Target: DUF3168 domain-containing protein

Target sequence: MKNYRAVIRDTLKSVQSDIPYDIKMAFPESKPAGNLITFYEITNTGTELACVDVIAYQVDLWFMTLPDLLELTEKVDEALTSLGLIRQFASSDALLHDPSGYLRKSLRYGRRVDTRTNRLID

Starting minibinder sequence: SDAEELFQQFQLARERFKKGDPFMLEVLWSQAEFAASFGEFGGKPEFLEIAKEMRRIIAELRQ

Here is the predicted structure of the unmutated complex.
Amino acid sequence: MKNYRAVIRDTLKSVQSDIPYDIKMAFPESKPAGNLITFYEITNTGTELACVDVIAYQVDLWFMTLPDLLELTEKVDEALTSLGLIRQFASSDALLHDPSGYLRKSLRYGRRVDTRTNRLID
Amino acid sequence: SDAEELFQQFQLARERFKKGDPFMLEVLWSQAEFAASFGEFGGKPEFLEIAKEMRRIIAELRQ
């Protein structure tokens, strides 16, 4: 079983943008000091097929302005889909629920993995 | 269980919201979405029920 947490983190670090942000693998326990991307593993489990695993991750973007959120959402989506993951969900709720002054976007990415080659497959 | 651990994290964030941290409302929504995704995508129906309860609690907090 390949550790895709490190792959996700490295991919999020590689996004080219002038907008600064931190990356963490935990739900925030308090308001961050700046922009933040968090991600969490939904699943990384075997299937009924001996050589096929399923992976999925939720990615949250916690940004202080709408233009920055929209730019980073687009770039993060491009980076993760270019890795071969499929976007399975994108939340719109964060833009409507902003009593904290932060904007939140939640995304879900997943795919099957061929465990013999570690390639993402259909 | 993983469901109990996620719900414990949710209750901690709920308490922080009640103590006057409005940012925690957004954390509660993110945790509810994670529970729904884990139930739906991971094939774990107990998380679907927890997600429903989380959403209900969030709706009450917003009143």
């Amino acid at each position: 079983m390949k550790n895709y947490r490190a792959v996700i983190r490295d991919t999020l670090k590689s996004v080219q943008s002038d907008i600064p942000y931190d990356i963490k693998m935990a739900f925030p326990e308090s308001k961050p000091a700046g922009n933040l991307i968090t991600f969490y593993e939904i699943t990384n489990t075997g299937t009924e097929l001996a050589c096929v695993d399923v992976i999925a991750y939720q990615v949250d973007l916690w940004f202080m302005t709408l233009p920055d959120l929209l730019e980073l959402t687009e770039k993060v989506d491009e980076a993760l889909t270019s890795l071969g993951l499929i976007r399975q969900f994108a939340s719109s709720d964060a833009l409507l629920h902003d009593p904290s002054g932060y904007l939140r976007k939640s995304l879900r990415y997943g795919r099957r993995v061929d465990t013999r080659t570690n390639r993402l497959i259909d | 269980s993983d469901a109990e651990e996620l719900f414990q994290q949710f209750q901690l964030a709920r308490e922080r919201f009640k103590k006057g941290d409005p940012f925690m409302l957004e954390v509660l929504w993110s945790q509810a979405e994670f529970a729904a995704s884990f139930g739906e995508f991971g094939g774990k129906p107990e998380f679907l029920e927890i997600a429903k309860e989380m959403r209900r609690i969030i709706a009450e907090l917003r009143q």

All structures and binding effects described here were predicted by computation, and none was measured.

## Candidate 1: F23G

Binder Phe23, early in helix 2, nestled among target Pro28, Ser30, Lys31, Pro32, Trp62, Ser100 and Tyr102. With F23G, the modelled interface deteriorated sharply. No reliable pose emerged, probably because glycine left this loop-lined pocket empty and made the helix more flexible.

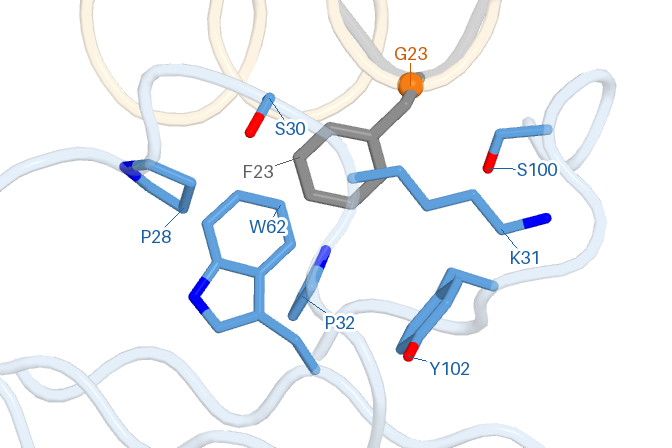
F23G overlaid on the earlier pose, with the old side chain gray, the new residue orange and target residues, including Pro28, Trp62 and Tyr102, blue. Only one of the repeated predictions is pictured each time, with dashes for its possible hydrogen bonds; some don't hold up in repeat predictions, and the text doesn't count them.

## Candidate 2: S37F

S37F replaced a helix 2 serine that touched target Ile42 and hydrogen-bonded to Arg108. The substitution was expected to reduce affinity greatly. The binder could not be placed with confidence, suggesting that a ring did not fit so close to the target's strands.

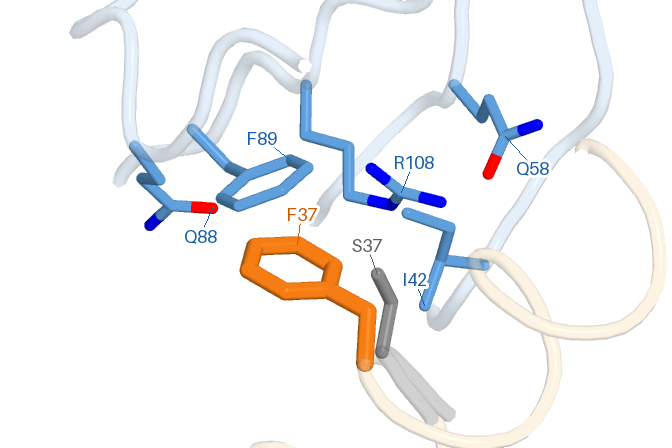
S37F beside target Ile42, Gln58 and Arg108.

## Candidate 3: E26Q and F38M

On helix 2, binder Glu26 formed a salt bridge and a backbone hydrogen bond with target Arg104, while binder Phe38 rested on target Ile42. E26Q with F38M improved the modelled interface, and this became the working design.

Gln26 lay against target Trp62, Asp98 and Arg104, hydrogen-bonding to Arg104 and the Tyr102 backbone. Met38 kept the Ile42 contact. A neutral amide may have suited a site flanked by opposite charges, although neither substitution was tested alone.

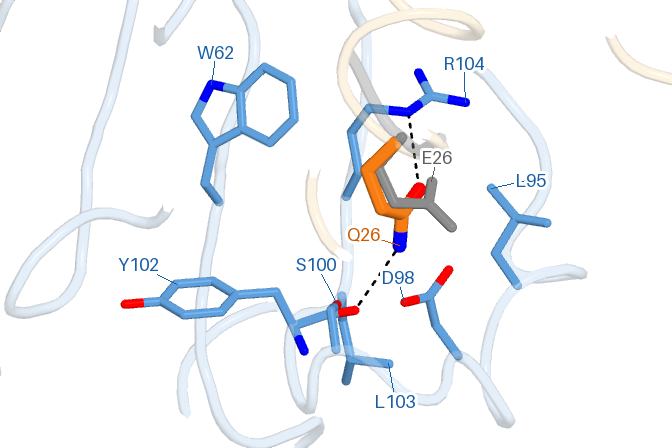
E26Q among target Trp62, Asp98, Tyr102 and Arg104.

## Candidate 4: S30Q and F41E

Binder Ser30, midway along helix 2, touched target Phe27 and Trp62 and hydrogen-bonded to Gln58 and Asp60. Farther along, binder Phe41 covered target Val54, Ala56, Gln88 and Arg108. Together, S30Q and F41E were expected to reduce affinity severely.

Gln30 bonded to target Thr38 and Asp60 but not Gln58, and Glu41 kept only Arg108, through a salt bridge. Binder Gln26 also lost target Arg104. Crowding at position 30 and lost nonpolar packing at 41 may both have contributed.

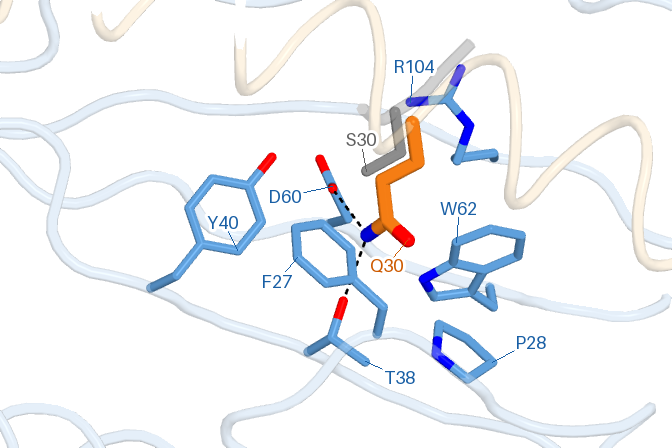
S30Q near target Phe27, Thr38, Asp60 and Trp62.

## Candidate 5: S30M and F34L

S30M replaced the serine bonded to target Gln58 and Asp60. One turn away, F34L replaced a ring lying across target Phe27, Tyr40, Glu41, Ile42 and Gln58. The modelled interface deteriorated greatly, leaving no dependable pose. Methionine may have been too long and leucine too small, but their effects could not be separated.

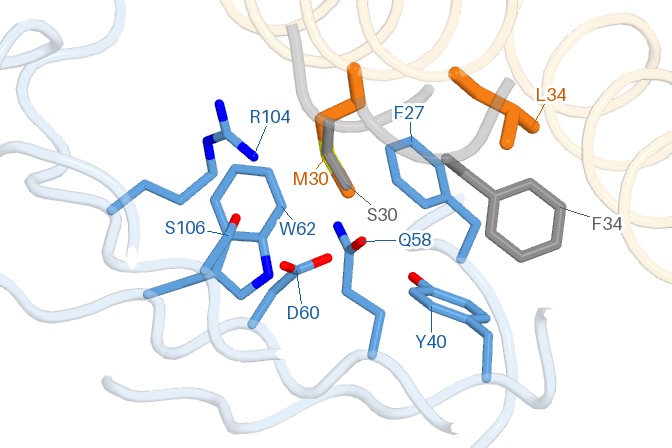
S30M and F34L with target Phe27, Tyr40, Gln58 and Trp62.

## Candidate 6: S30Q

S30Q alone lengthened the binder side chain facing target Phe27, Gln58, Asp60 and Trp62. A large reduction in affinity was predicted, and the binder's placement was uncertain. Glutamine was therefore damaging even with binder Phe41 intact, plausibly because the site had room only for a short side chain.

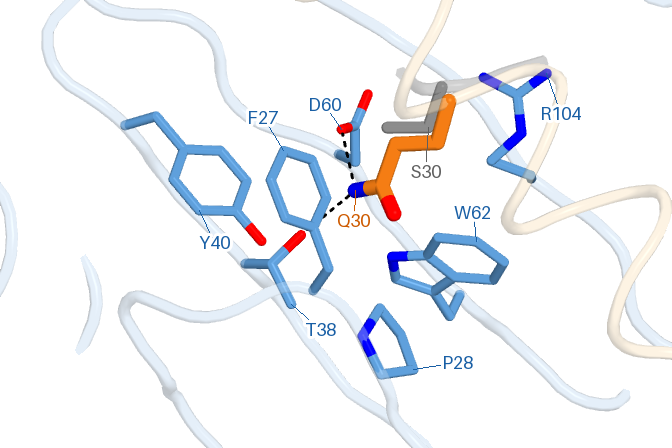
S30Q facing target Phe27, Asp60 and Trp62.

## Candidate 7: Q26N and G42Q

Q26N shortened the binder amide bonded to target Tyr102 and Arg104, and G42Q replaced a helix 2 glycine that grazed target Ile42. The modelled interface was about as good as before, so the working design stayed.

Asn26 touched target Trp62 and Arg104 and hydrogen-bonded to Asp98, while Gln42 remained peripheral. Binder Glu40 gained a salt bridge to target Arg108. Either amide seemed able to find partners at position 26.

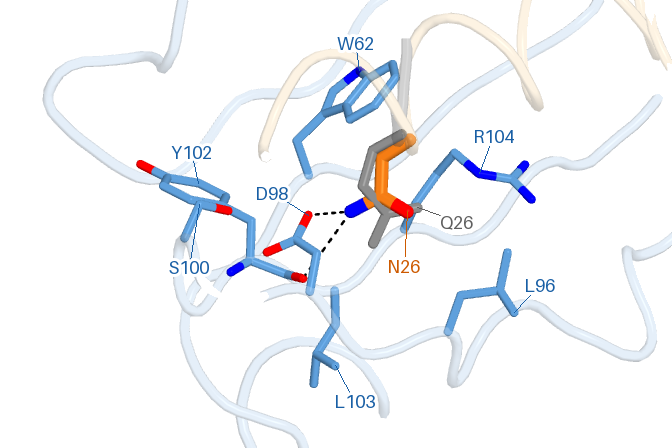
Q26N beside target Trp62, Asp98 and Arg104.

## Candidate 8: S37T and M38Y

Binder Ser37 and Met38 both touched target Ile42, and the serine also bonded to Arg108. Under S37T and M38Y, the modelled interface deteriorated markedly.

Both new residues reached Ile42, but Thr37 met Arg108 without the hydrogen bond, and binder Glu33 lost target Phe89. Threonine's extra methyl may have disturbed a tight fit, though the bulkier tyrosine could have shared the blame.

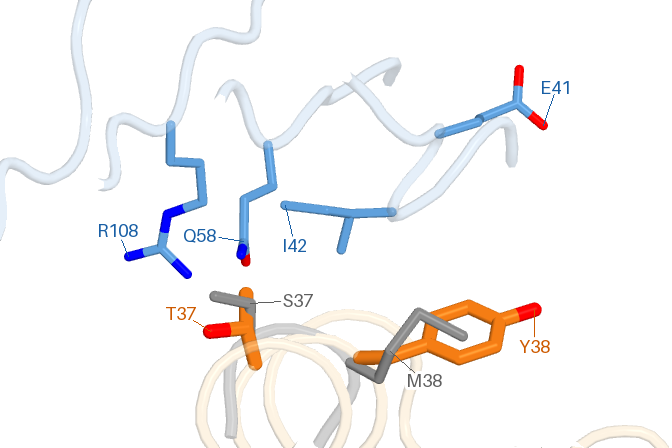
S37T and M38Y near target Glu41, Ile42, Gln58 and Arg108.

## Candidate 9: F23R and F41L

F23R and F41L changed binder rings at opposite ends of helix 2, one in the pocket by target Pro28 and Trp62, the other over target Val54 and Ala56. The pair was expected to reduce affinity drastically. No trustworthy pose remained. Burying arginine's charge was a likely cost, while leucine's share was unknown.

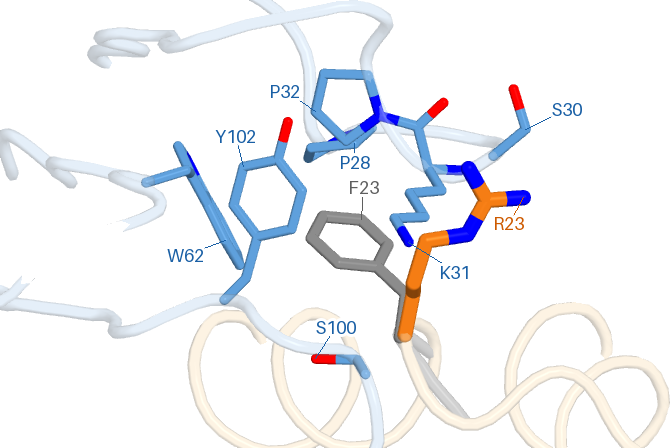
F23R overlaid on the earlier pose among target Pro28, Pro32, Trp62 and Tyr102.

## Candidate 10: Q26R

Binder Gln26 contacted target Trp62 and Asp98 and bonded to Tyr102 and Arg104. With Q26R, the modelled interface deteriorated.

Arg26 formed a salt bridge with target Asp98 but gave up glutamine's hydrogen bonds, and binder Ser30 lost its side-chain bond to target Gln58. A long, positive side chain beside target Arg104 may have cost more than the bridge returned.

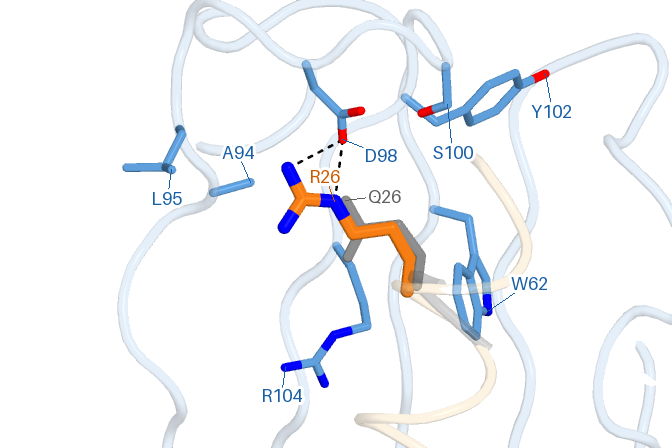
Q26R among target Trp62, Asp98 and Arg104.

## Candidate 11: F23N and S30Q

F23N replaced the binder ring between the target's loops, and S30Q the serine bonded to target Gln58 and Asp60. Predicted affinity was greatly reduced, with no settled pose. S30Q had already done comparable harm alone, so any added penalty from a small polar residue at 23 could not be judged.

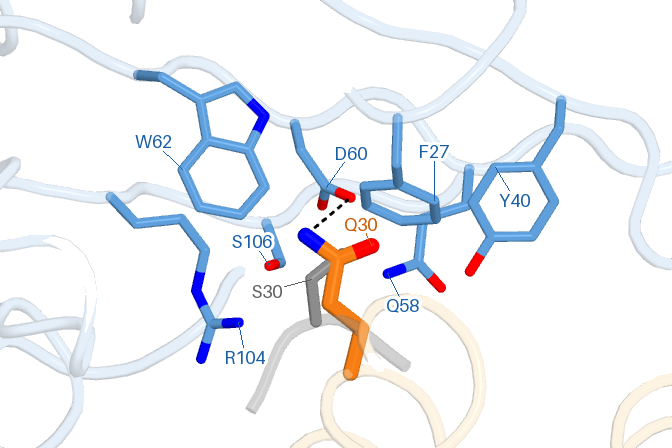
S30Q with target Phe27, Gln58, Asp60 and Trp62.

## Candidate 12: Q26V and W29E

Q26V removed the amide bonded to target Tyr102 and Arg104, while W29E replaced a helix 2 tryptophan that only brushed target Leu95 and Arg104. A steep deterioration of the modelled interface followed.

Val26 touched target Trp62 and Arg104 without hydrogen bonds, Glu29 sat near target Asp98, and binder Ser30 lost its bonds to target Gln58. Charge repulsion and missing polar contacts were both plausible causes.

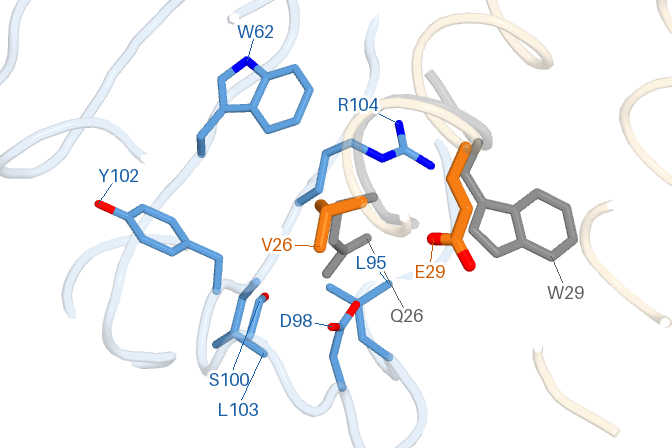
Q26V and W29E near target Trp62, Leu95, Asp98 and Arg104.

## Candidate 13: R16N and F34V

Binder Arg16, on helix 1, lightly touched target Glu29, whereas binder Phe34 spanned target Phe27, Tyr40, Glu41, Ile42 and Gln58. R16N with F34V was expected to reduce affinity.

Asn16 made no lasting contact, and Val34 reached only target Phe27 and Tyr40. Binder Phe17 took over from Met24 against target Glu29 and Ser30. The smaller footprint at 34 was a likely cause, though it was not isolated.

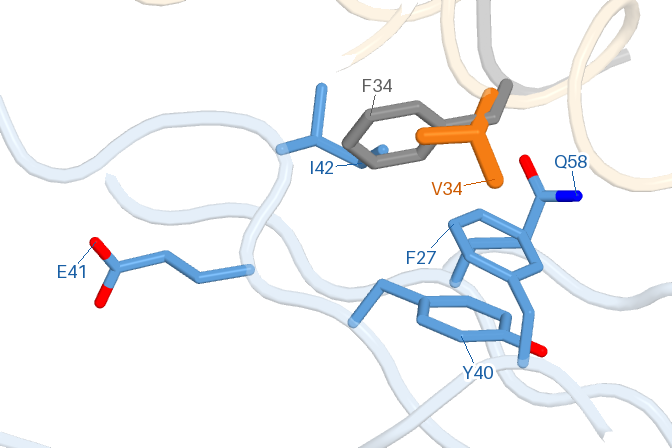
F34V beside target Phe27, Tyr40, Ile42 and Gln58.

## Candidate 14: F23Y and S37P

F23Y added a hydroxyl to the binder ring beside target Trp62 and Tyr102, and S37P replaced the serine bonded to target Arg108. The modelled interface deteriorated severely, and no credible pose was found. Proline could have distorted helix 2, so whether the pocket tolerated tyrosine remained open.

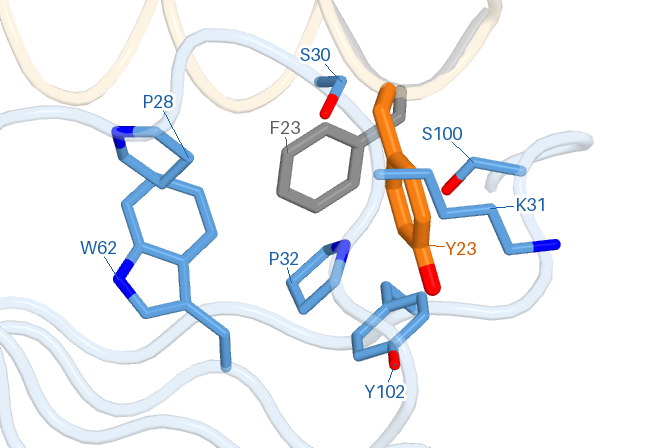
F23Y overlaid on the earlier pose with target Pro28, Pro32, Trp62 and Tyr102.

## Candidate 15: W29V

Binder Trp29 made only glancing contact with target Leu95 and Arg104. W29V was expected to enhance affinity and joined E26Q and F38M in the working design.

Val29 settled against target Arg104. Binder Gln26 shifted its hydrogen bond from that arginine's side chain to its backbone and gained another to target Ser100. A compact, uncharged residue probably let this stretch of helix sit more snugly.

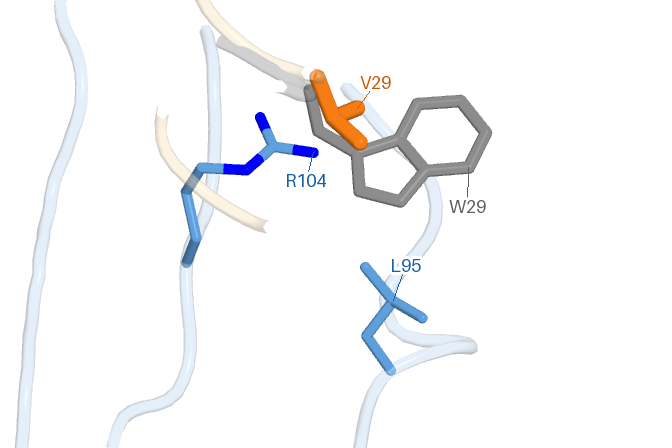
W29V beside target Leu95 and Arg104.

## Candidate 16: Q9M and S37V

Binder Gln9, on helix 1, skimmed target Phe27, and binder Ser37 met target Ile42 and Arg108. With Q9M and S37V, the modelled interface deteriorated greatly.

Met9 rested on Phe27, but Val37 touched Ile42 and Arg108 without serine's hydrogen bond. Binder Gln26 and Val29 also lost their packing against target Arg104. As with threonine, branching at 37 may have unseated the helix, although Met9 could have contributed.

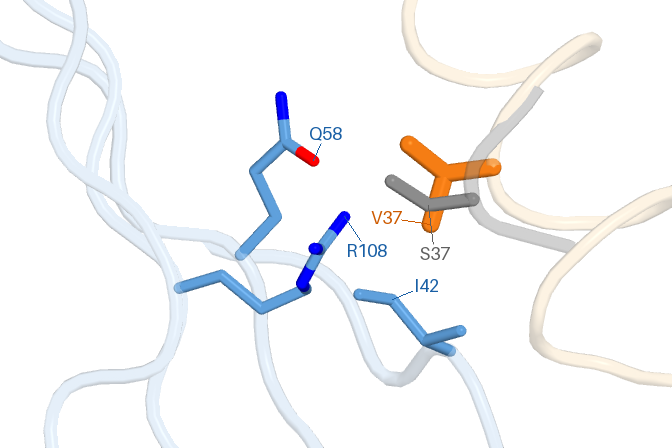
S37V near target Ile42, Gln58 and Arg108.

## Candidate 17: Q9V

Q9V changed only the binder glutamine at the edge of target Phe27. It was expected to reduce affinity. Val9 had no persistent target contact, and binder Gln26 lost its bond to the target Arg104 backbone. The local contacts explained little, but valine's low helix preference may have mattered here.

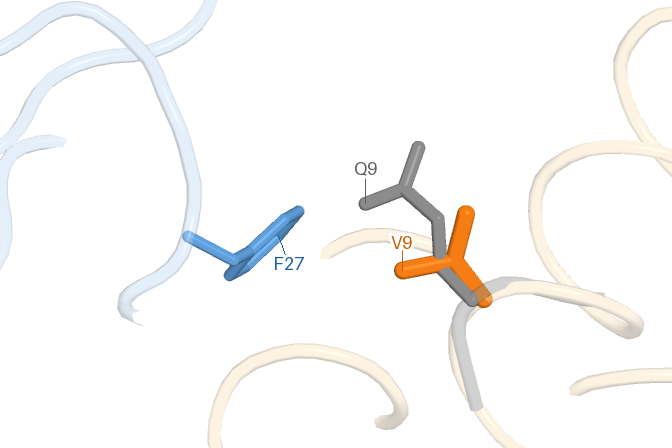
Q9V near target Phe27.

## Candidate 18: V29D and M38W

Binder Val29 leaned on target Arg104, and binder Met38 on target Ile42. V29D with M38W made the modelled interface deteriorate sharply, and the pose became unreliable. Aspartate may have been repelled by target Asp98, as suspected for glutamate at 29, or tryptophan may have been too bulky at 38.

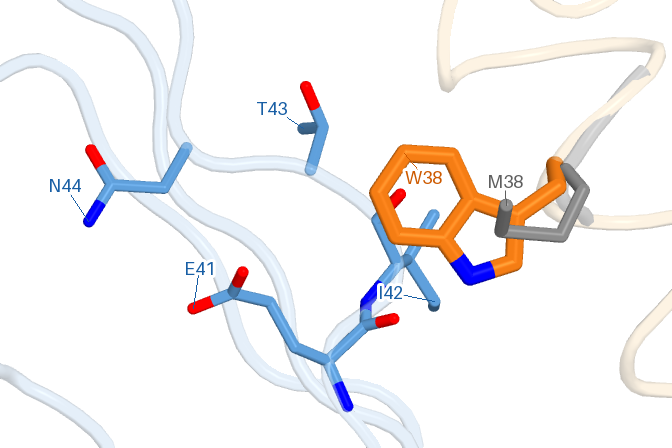
M38W overlaid on the earlier pose beside target Glu41, Ile42, Thr43 and Asn44.

## Candidate 19: F17V and S30V

Binder Phe17, on helix 1, had no stable target contact. Binder Ser30 touched target Phe27 and Trp62 and bonded to Gln58 and Asp60. F17V with S30V improved the modelled interface, and both entered the working design.

Val17 stayed clear of the target. Val30 fitted against target Phe27, Asp60, Trp62 and Arg104 and kept the backbone hydrogen bond to Gln58. Binder Gln26 returned to target Trp62 and the Arg104 side chain, while binder Glu33 came near the like-charged target Asp60. Valine probably filled a space too shallow for glutamine or methionine, but F17V could also have helped.

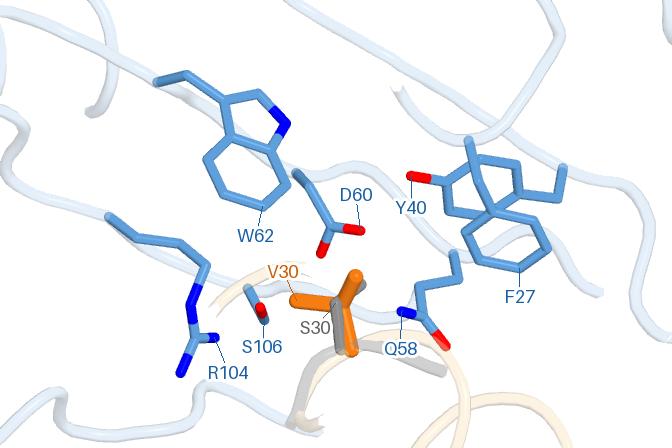
S30V among target Phe27, Gln58, Asp60, Trp62 and Arg104.

## The best-ranked design

Candidate 19 ranked highest, carrying F17V, E26Q, W29V, S30V and F38M. Its interface was confidently modelled and greatly improved over the start.

Final sequence: SDAEELFQQFQLARERVKKGDPFMLQVLVVQAEFAASMGEFGGKPEFLEIAKEMRRIIAELRQ

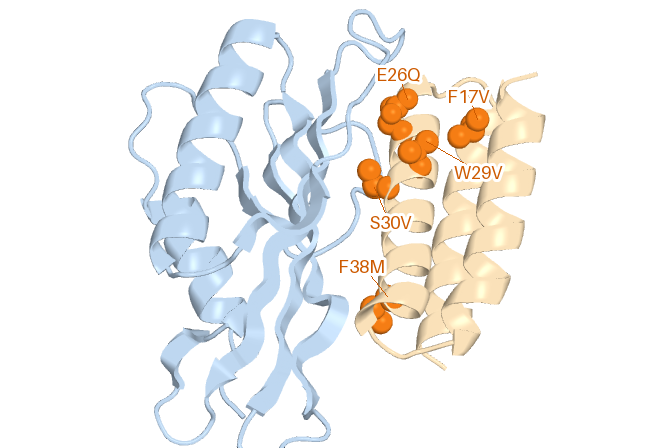
The final complex, with the target pale blue, the binder pale orange and the side chains that differ from the start as orange spheres.

## What the predictions favored

Binder helix 2 carried most of the interface. The predictions favored keeping Phe23 in the pocket formed by the target's loops and Trp62, Phe34 across target Phe27, Tyr40 and Ile42, and Phe41 over target Val54 and Ala56. Of these binder positions, only 23 was changed alone.

Between those rings, the favored binder residues were a neutral amide at 26, between target Asp98 and Arg104, a compact valine at 29, and a short valine or serine at 30. Serine was preferred at 37, where it hydrogen-bonded to target Arg108, and methionine served at 38 against target Ile42.

Single substitutions argued against glycine at binder position 23, arginine at 26, glutamine at 30, phenylalanine at 37 and valine at 9. Paired substitutions suggested, less firmly, avoiding acids at 29 and 41, smaller side chains at 34, branching or proline at 37, and tyrosine or tryptophan at 38.